# Side-chain changes in a minibinder against an alanine acetyltransferase

The target, an alanine acetyltransferase from Alphaproteobacteria, has the sequence: MKVRPAGLPDLEILETLHSRCFPDEPWSAAAFGRLLETMGVFVFLAATDPKDRPGDSQADGASLPVGFVMVRVAAGEAEIITLGVEPATRGRGAGALLLRAALEMARTAGAEAMFLEVAEDNAAAKRLYRHHEFAEIGRRPNYYRRIDGFISALVMKLELFQVNTNQS

The starting design, a helical minibinder of 66 residues, has the sequence: DDEDDEIIFEILKQMMKRVKSGDNEDLRELLEILYHMLSNVDNSEIREMIKEIINKAKSILRQNDQ

The site on the target combines a hydrophobic patch (Pro5, Phe42, Phe44 and Met105), an exposed stretch from Leu36 to Val41, and the end of a helix around Arg107 and Thr108. The binder's first helix lies across the patch, while its second reaches the target's Met39 and the helix end. Nothing here is measured: every structure and outcome is a computed prediction.

Each candidate is compared with the parent sequence, the best design up to that point. All changes are in the binder.

## 1. Candidate I46A

I46A is evaluated for its effect on binding, and the prediction is favorable. Position 46, in the binder's third helix, makes no lasting contact with the target as either isoleucine or alanine, so the contacts do not explain the gain. The change is carried forward.

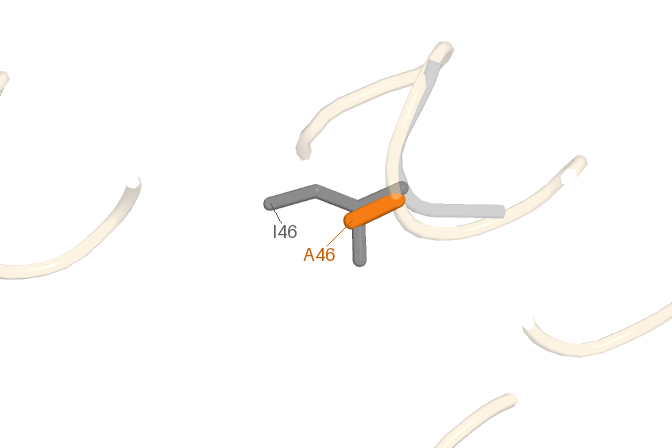
I46A is shown with the old side chain in gray and the new in orange; target residues, blue in these close-ups, are too distant to appear here. Throughout, dashed lines are the polar contacts of just the one model drawn; some don't hold up in repeat predictions, and the text doesn't count them.

## 2. Candidate D4M, V19A, N40R

With D4M, V19A and N40R, the binder is predicted to hold the target more tightly. In the first helix, Met4 rests against the target's Glu104, replacing an aspartate whose negative charge lay near that glutamate in the starting design. Position 19 only grazes the target's Met39, before and after.

In the second helix, Arg40 keeps the asparagine's hydrogen bond to the target's Arg107 backbone and its packing against Thr108, but gives up the bond to Thr108. The binder's Ile7 and Glu29 gain contacts with the target's Phe44 and Met39, respectively. Relief of charge repulsion may contribute, although no change is isolated. All three enter the parent sequence.

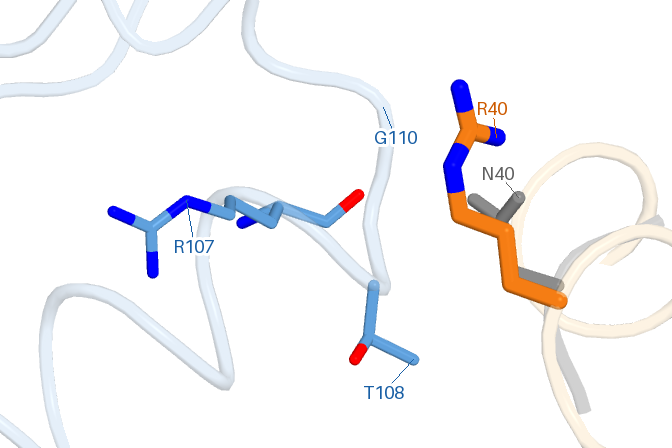
N40R is shown with the target's Arg107, Thr108 and Gly110.

## 3. Candidate E3A

With E3A in place, predicted binding stays about level. Glu3, near the start of the first helix, only brushes the target's Lys2 and Val3, and alanine has no persistent contact. The binder's Ile7 also loses touch with the target's Phe44. Neither loss appears to matter much, and the parent sequence stands.

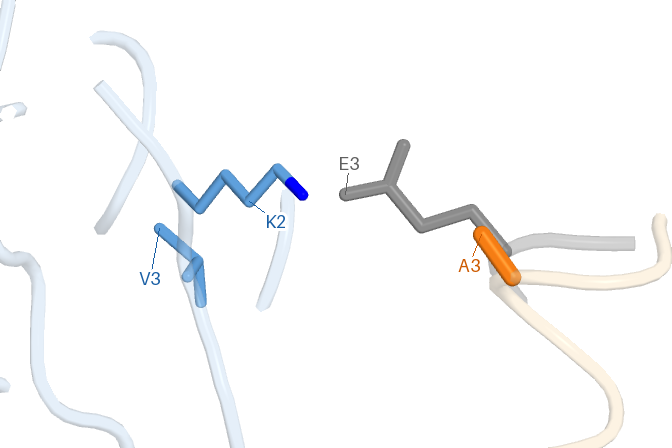
E3A is shown with the target's Lys2 and Val3.

## 4. Candidate E3D, R18L, L30Q

The binder bearing E3D, R18L and L30Q is predicted to underperform the parent sequence by a wide margin. No reliable bound arrangement emerges, so only the old contacts can be read. Glu3 is peripheral, but Arg18, in the first helix, hydrogen-bonds to the backbone of the target's Leu36, Thr38 and Val41, which a leucine side chain cannot do. Both Arg18 and the second helix's Leu30 also lie against the target's Met39. Either loss could be responsible, and the changes are discarded.

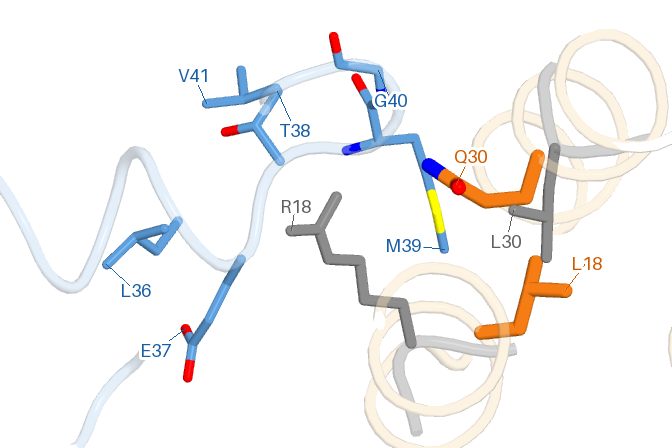
R18L and L30Q are laid onto the earlier design's pose, beside target residues Leu36 to Val41.

## 5. Candidate Q14H

Given Q14H, predicted affinity drops steeply, and the binder can no longer be placed with confidence. Gln14, in the first helix, hydrogen-bonds to the backbone of the target's Ala6. Histidine can also form hydrogen bonds, but its rigid ring probably cannot reproduce the reach and geometry of the glutamine amide. Gln14 is retained.

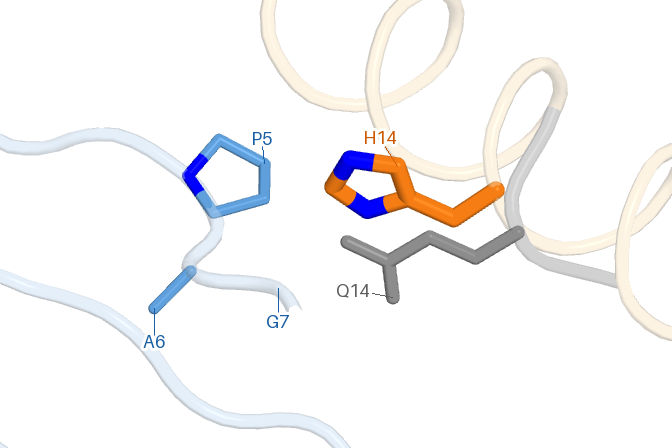
Q14H is shown with the target's Pro5, Ala6 and Gly7.

## 6. Candidate E3L, R18Q, R40Y

For E3L, R18Q and R40Y together, the predicted effect on binding is strongly unfavorable, with no dependable model of the complex. Beyond replacing the peripheral Glu3, this candidate removes arginines that bond to the target's backbone, at Leu36, Thr38 and Val41 on one side and Arg107 on the other. Glutamine is shorter than arginine and tyrosine less flexible, so both attachments may suffer. Their shares cannot be separated, and nothing is kept.

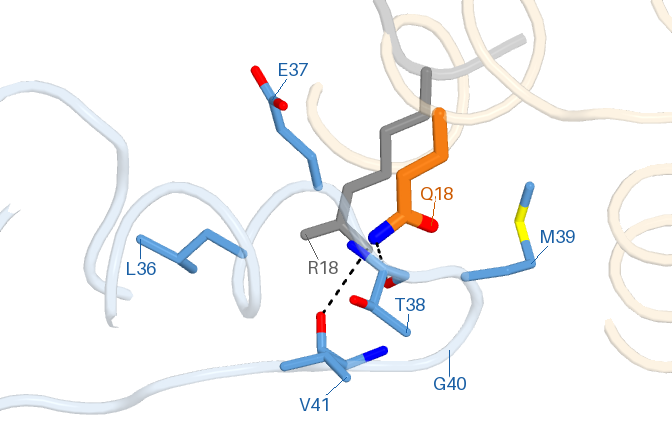
R18Q is shown with target residues Leu36 to Val41.

## 7. Candidate R40K

With R40K, the binder is modelled as binding more loosely. Lysine preserves the positive charge and the packing against the target's Thr108, but the hydrogen bond to the Arg107 backbone disappears, as does the contact between the binder's Ile7 and the target's Phe44. Since E3A shed that last contact without evident cost, the missing hydrogen bond is the likelier cause. Arg40 stays.

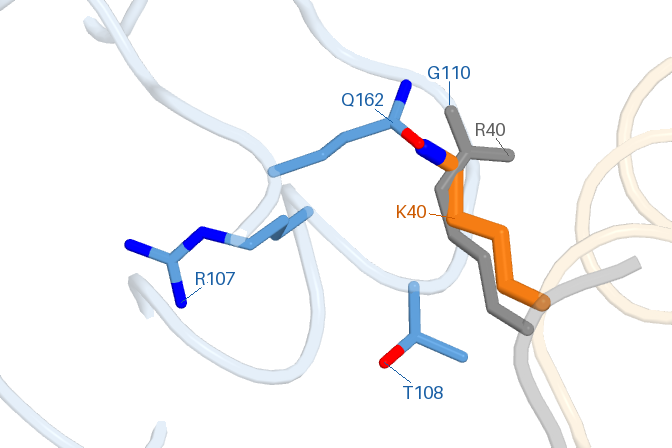
R40K is shown with the target's Arg107, Thr108, Gly110 and Gln162.

## 8. Candidate R18F, L30K, I33M

With R18F, L30K and I33M in place, predicted binding falls sharply and the binder's position becomes uncertain. Phenylalanine cannot supply Arg18's hydrogen bonds, lysine brings a charge to where Leu30 meets the target's Met39, and methionine replaces the branched Ile33 that sits against the target's Ala109. Any of these could contribute, and none is adopted.

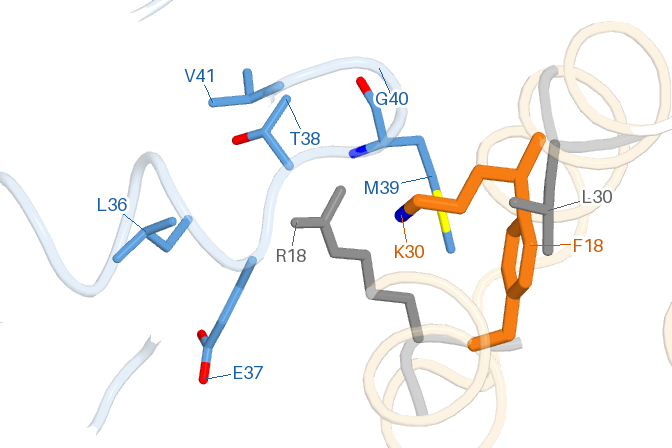
R18F and L30K are laid onto the earlier design's pose, beside target residues Leu36 to Val41.

## 9. Candidate E29S

The binder bearing E29S outperforms the parent sequence in the prediction. Glu29, in the second helix, lies against the target's Met39 and forms a salt bridge with its Arg72, whereas serine merely skims Met39. The contacts therefore do not account for the gain, although exposed salt bridges often contribute little because water competes for both charges. Ser29 is carried forward.

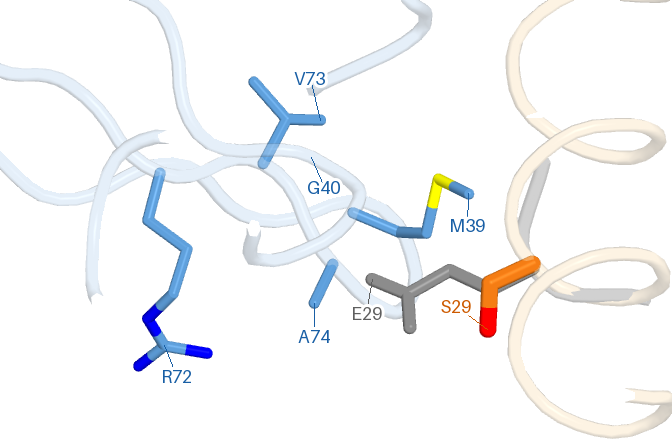
E29S is shown with the target's Met39, Gly40, Arg72, Val73 and Ala74.

## 10. Candidate L30Q

With L30Q alone, affinity is expected to decrease greatly, and no trustworthy bound structure is obtained. Leu30 gives the target's Met39 a nonpolar surface to rest on, which a polar amide probably replaces poorly. This change might by itself explain the outcome of candidate 4. Leu30 is retained.

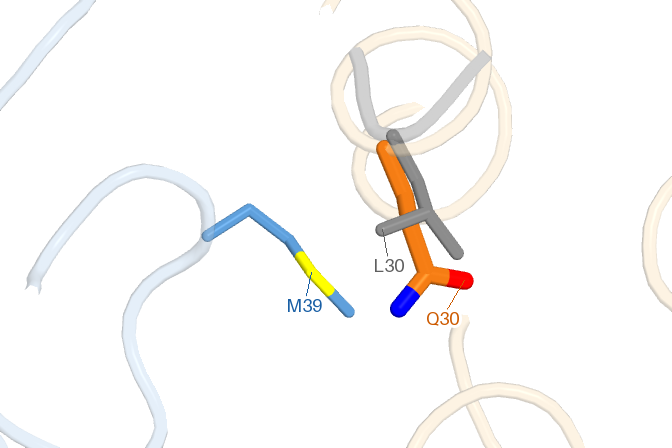
L30Q is shown with the target's Met39.

## 11. Candidate I7L, R18I, L30Q

The computed verdict on I7L, R18I and L30Q is strongly unfavorable, and the binder finds no well-defined position. I7L alters the shape of a side chain lying on the target's Pro5 and Phe44, while R18I removes the group that bonds to its Leu36 and Val41 backbone. Because L30Q alone is already so damaging, little can be inferred about the other two. The parent sequence is unchanged.

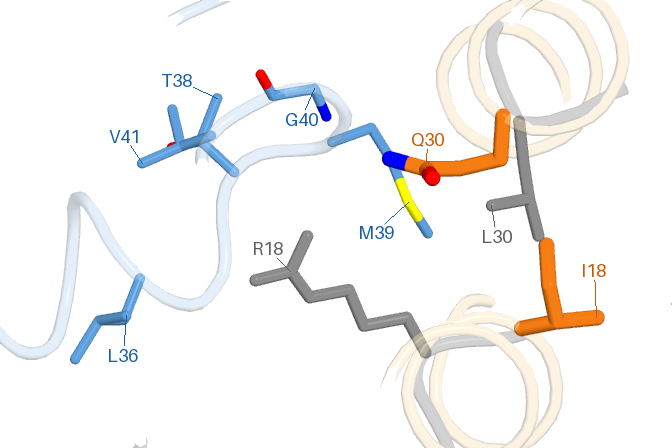
R18I and L30Q are laid onto the earlier design's pose, beside the target's Leu36, Thr38, Met39, Gly40 and Val41.

## 12. Candidate I7L, I11F, M15Q

With I7L, I11F and M15Q, all in the first helix, the binder is predicted to bind much more tightly. Leu7 keeps the contacts with the target's Pro5 and Phe44 and adds Arg4. Phe11 stays on the target's Phe42 and Met105, exchanging Pro5 and Phe44 for Gly40. Where Met15 scarcely reached the target's Phe42, Gln15 lies against Met39 and hydrogen-bonds to the backbone of Gly40 and Val41.

Elsewhere, the binder's Glu6 gains contact with the target's Pro5, and Arg18 with Glu37 and Thr38, while the binder's His36 leaves Ala109. An aromatic ring on the hydrophobic patch and an amide facing exposed backbone both make chemical sense, but no change can be credited individually. All three are carried forward.

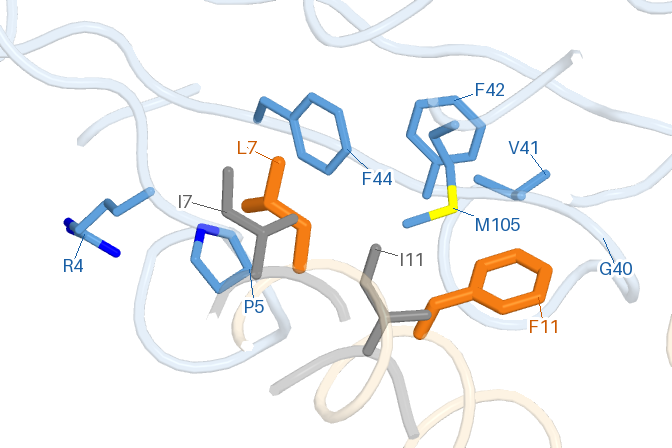
I11F and I7L are shown with the target's Arg4, Pro5, Gly40, Val41, Phe42, Phe44 and Met105.

## 13. Candidate R18I, I33V, N43D

With R18I, I33V and N43D in place, predicted binding falls. Ile18 still touches the target's Glu37 and Met39 but loses Thr38 and all of arginine's backbone hydrogen bonds. Val33 preserves the contacts with the target's Val73 and Ala109, and position 43, in a binder loop, has no stable contact either way. The binder's Phe11 and Gln15 also lose their packing against the target's Met105 and Met39, respectively. R18I is the likeliest cause, though it is not isolated, and the candidate is set aside.

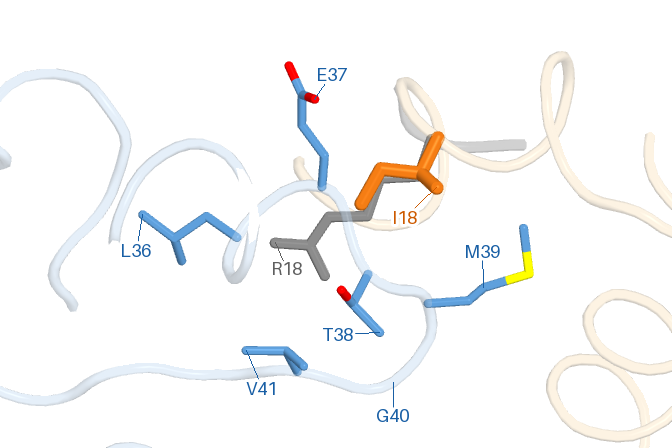
R18I is shown with target residues Leu36 to Val41.

## 14. Candidate Q14R, L30A, L34A

The binder bearing Q14R, L30A and L34A falls far short of the parent sequence in the prediction, with no credible placement on the target. Arginine may be too long to reproduce Gln14's bond to the target's Ala6, and alanine too small to cover Met39 as Leu30 does. Leu34 has no regular target contact, though it may support the binder's fold. The causes remain entangled, and all three changes are dropped.

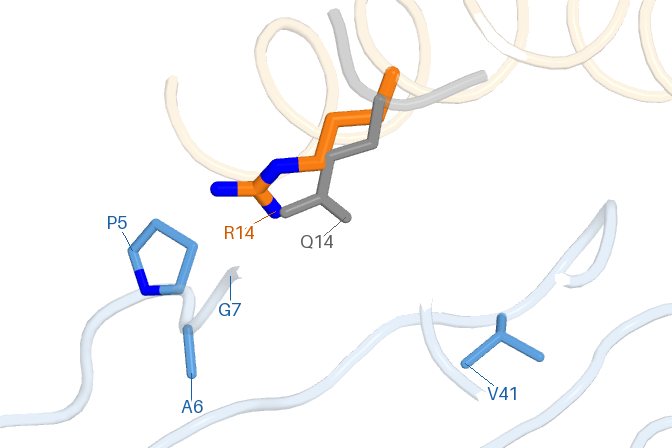
Q14R is shown with the target's Pro5, Ala6, Gly7 and Val41.

## 15. Candidate L7E, S29G, L30R

Given L7E, S29G and L30R, affinity is expected to decline severely, and the modelled complex is unreliable. Charged groups replace the leucines that meet the target's Pro5 and Phe44 (Leu7) and Met39 (Leu30), and burying them would probably be costly. Ser29 only grazes the target's Ala74, but glycine tends to destabilize helices. None of these changes is kept.

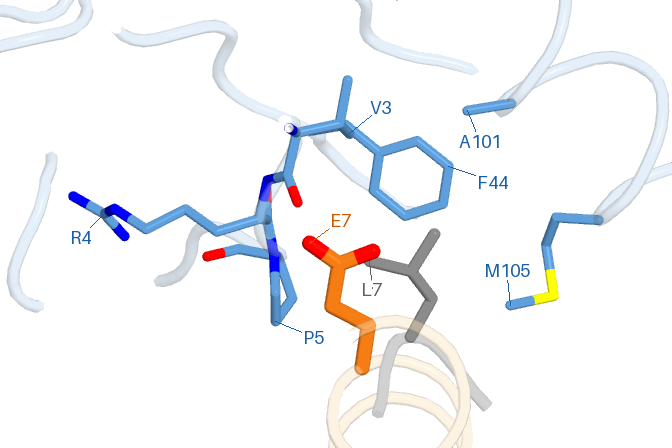
L7E is laid onto the earlier design's pose, beside the target's Val3, Arg4, Pro5, Phe44, Ala101 and Met105.

## 16. Candidate S21R

The predicted effect of S21R on binding is essentially neutral. Ser21, in the first helix, has no sustained contact with the target, whereas arginine forms a salt bridge with its Glu37. As at position 29, an ion pair at the rim seems to be worth little. The parent sequence keeps Ser21.

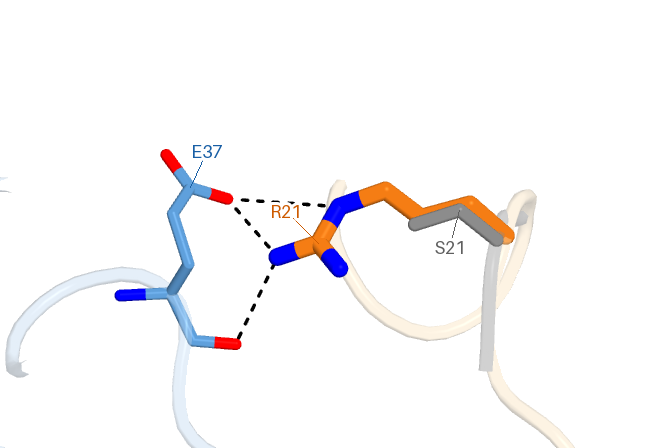
S21R is shown with the target's Glu37.

## 17. Candidate L30Q

With L30Q, now in the background containing Leu7, Phe11 and Gln15, the binder is predicted to bind far more loosely. This time a bound arrangement is obtained, and Gln30 still touches the target's Met39. The binder's Gln15, however, loses its contact with Met39 and its hydrogen bonds to Gly40 and Val41. Leucine may therefore help seat this target loop against the first helix as well as covering the methionine. The change is not adopted.

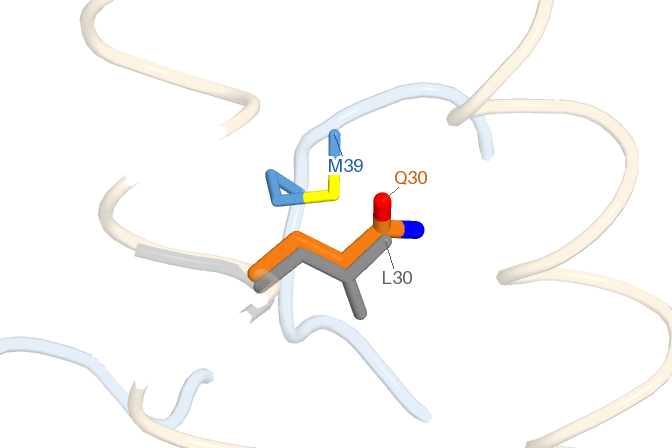
L30Q is shown with the target's Met39.

## What the predictions favor at this site

The best design is candidate 12, with a confidently modelled interface and much better predicted binding than the start. It carries D4M, I7L, I11F, M15Q, V19A, E29S, N40R and I46A, giving the sequence: DDEMDELIFEFLKQQMKRAKSGDNEDLRSLLEILYHMLSRVDNSEAREMIKEIINKAKSILRQNDQ

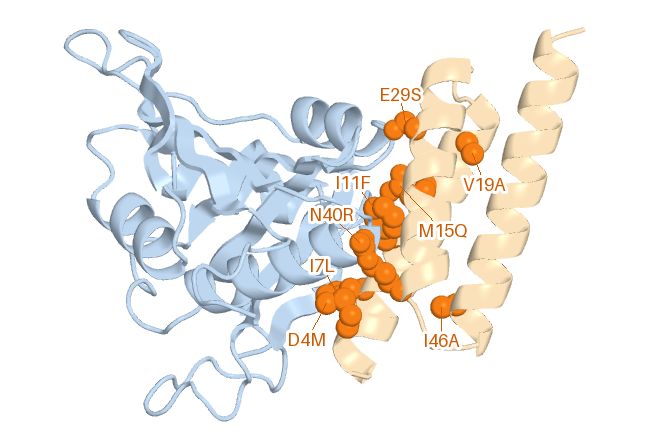
The final complex is shown with the target in pale blue, the binder in pale orange and the side chains that differ from the start as orange spheres.

The predictions favor nonpolar side chains against the target's hydrophobic surfaces. The binder's Leu30 on the target's Met39 is the clearest case. Met4 by the target's Glu104 and Met105, Leu7 on Pro5 and Phe44, and Phe11 on Phe42 and Met105 fit the same pattern, although each arrives with other changes. The binder's Ile33 and Met37 extend the packing to the target's Ala109.

They also favor polar side chains able to reach the target's backbone: Gln14 to Ala6, Gln15 to Gly40 and Val41, Arg18 to Leu36, Thr38 and Val41, and Arg40 to Arg107. Single changes support Gln14 and Arg40, while the evidence for Gln15 and Arg18 comes from combinations.

The changes to avoid, by these predictions, are polar or small residues at binder position 30, histidine at 14, lysine at 40 and, less certainly, any replacement of Arg18 or a charge at position 7. Salt bridges to the target's Glu37 or Arg72 bring no evident predicted benefit.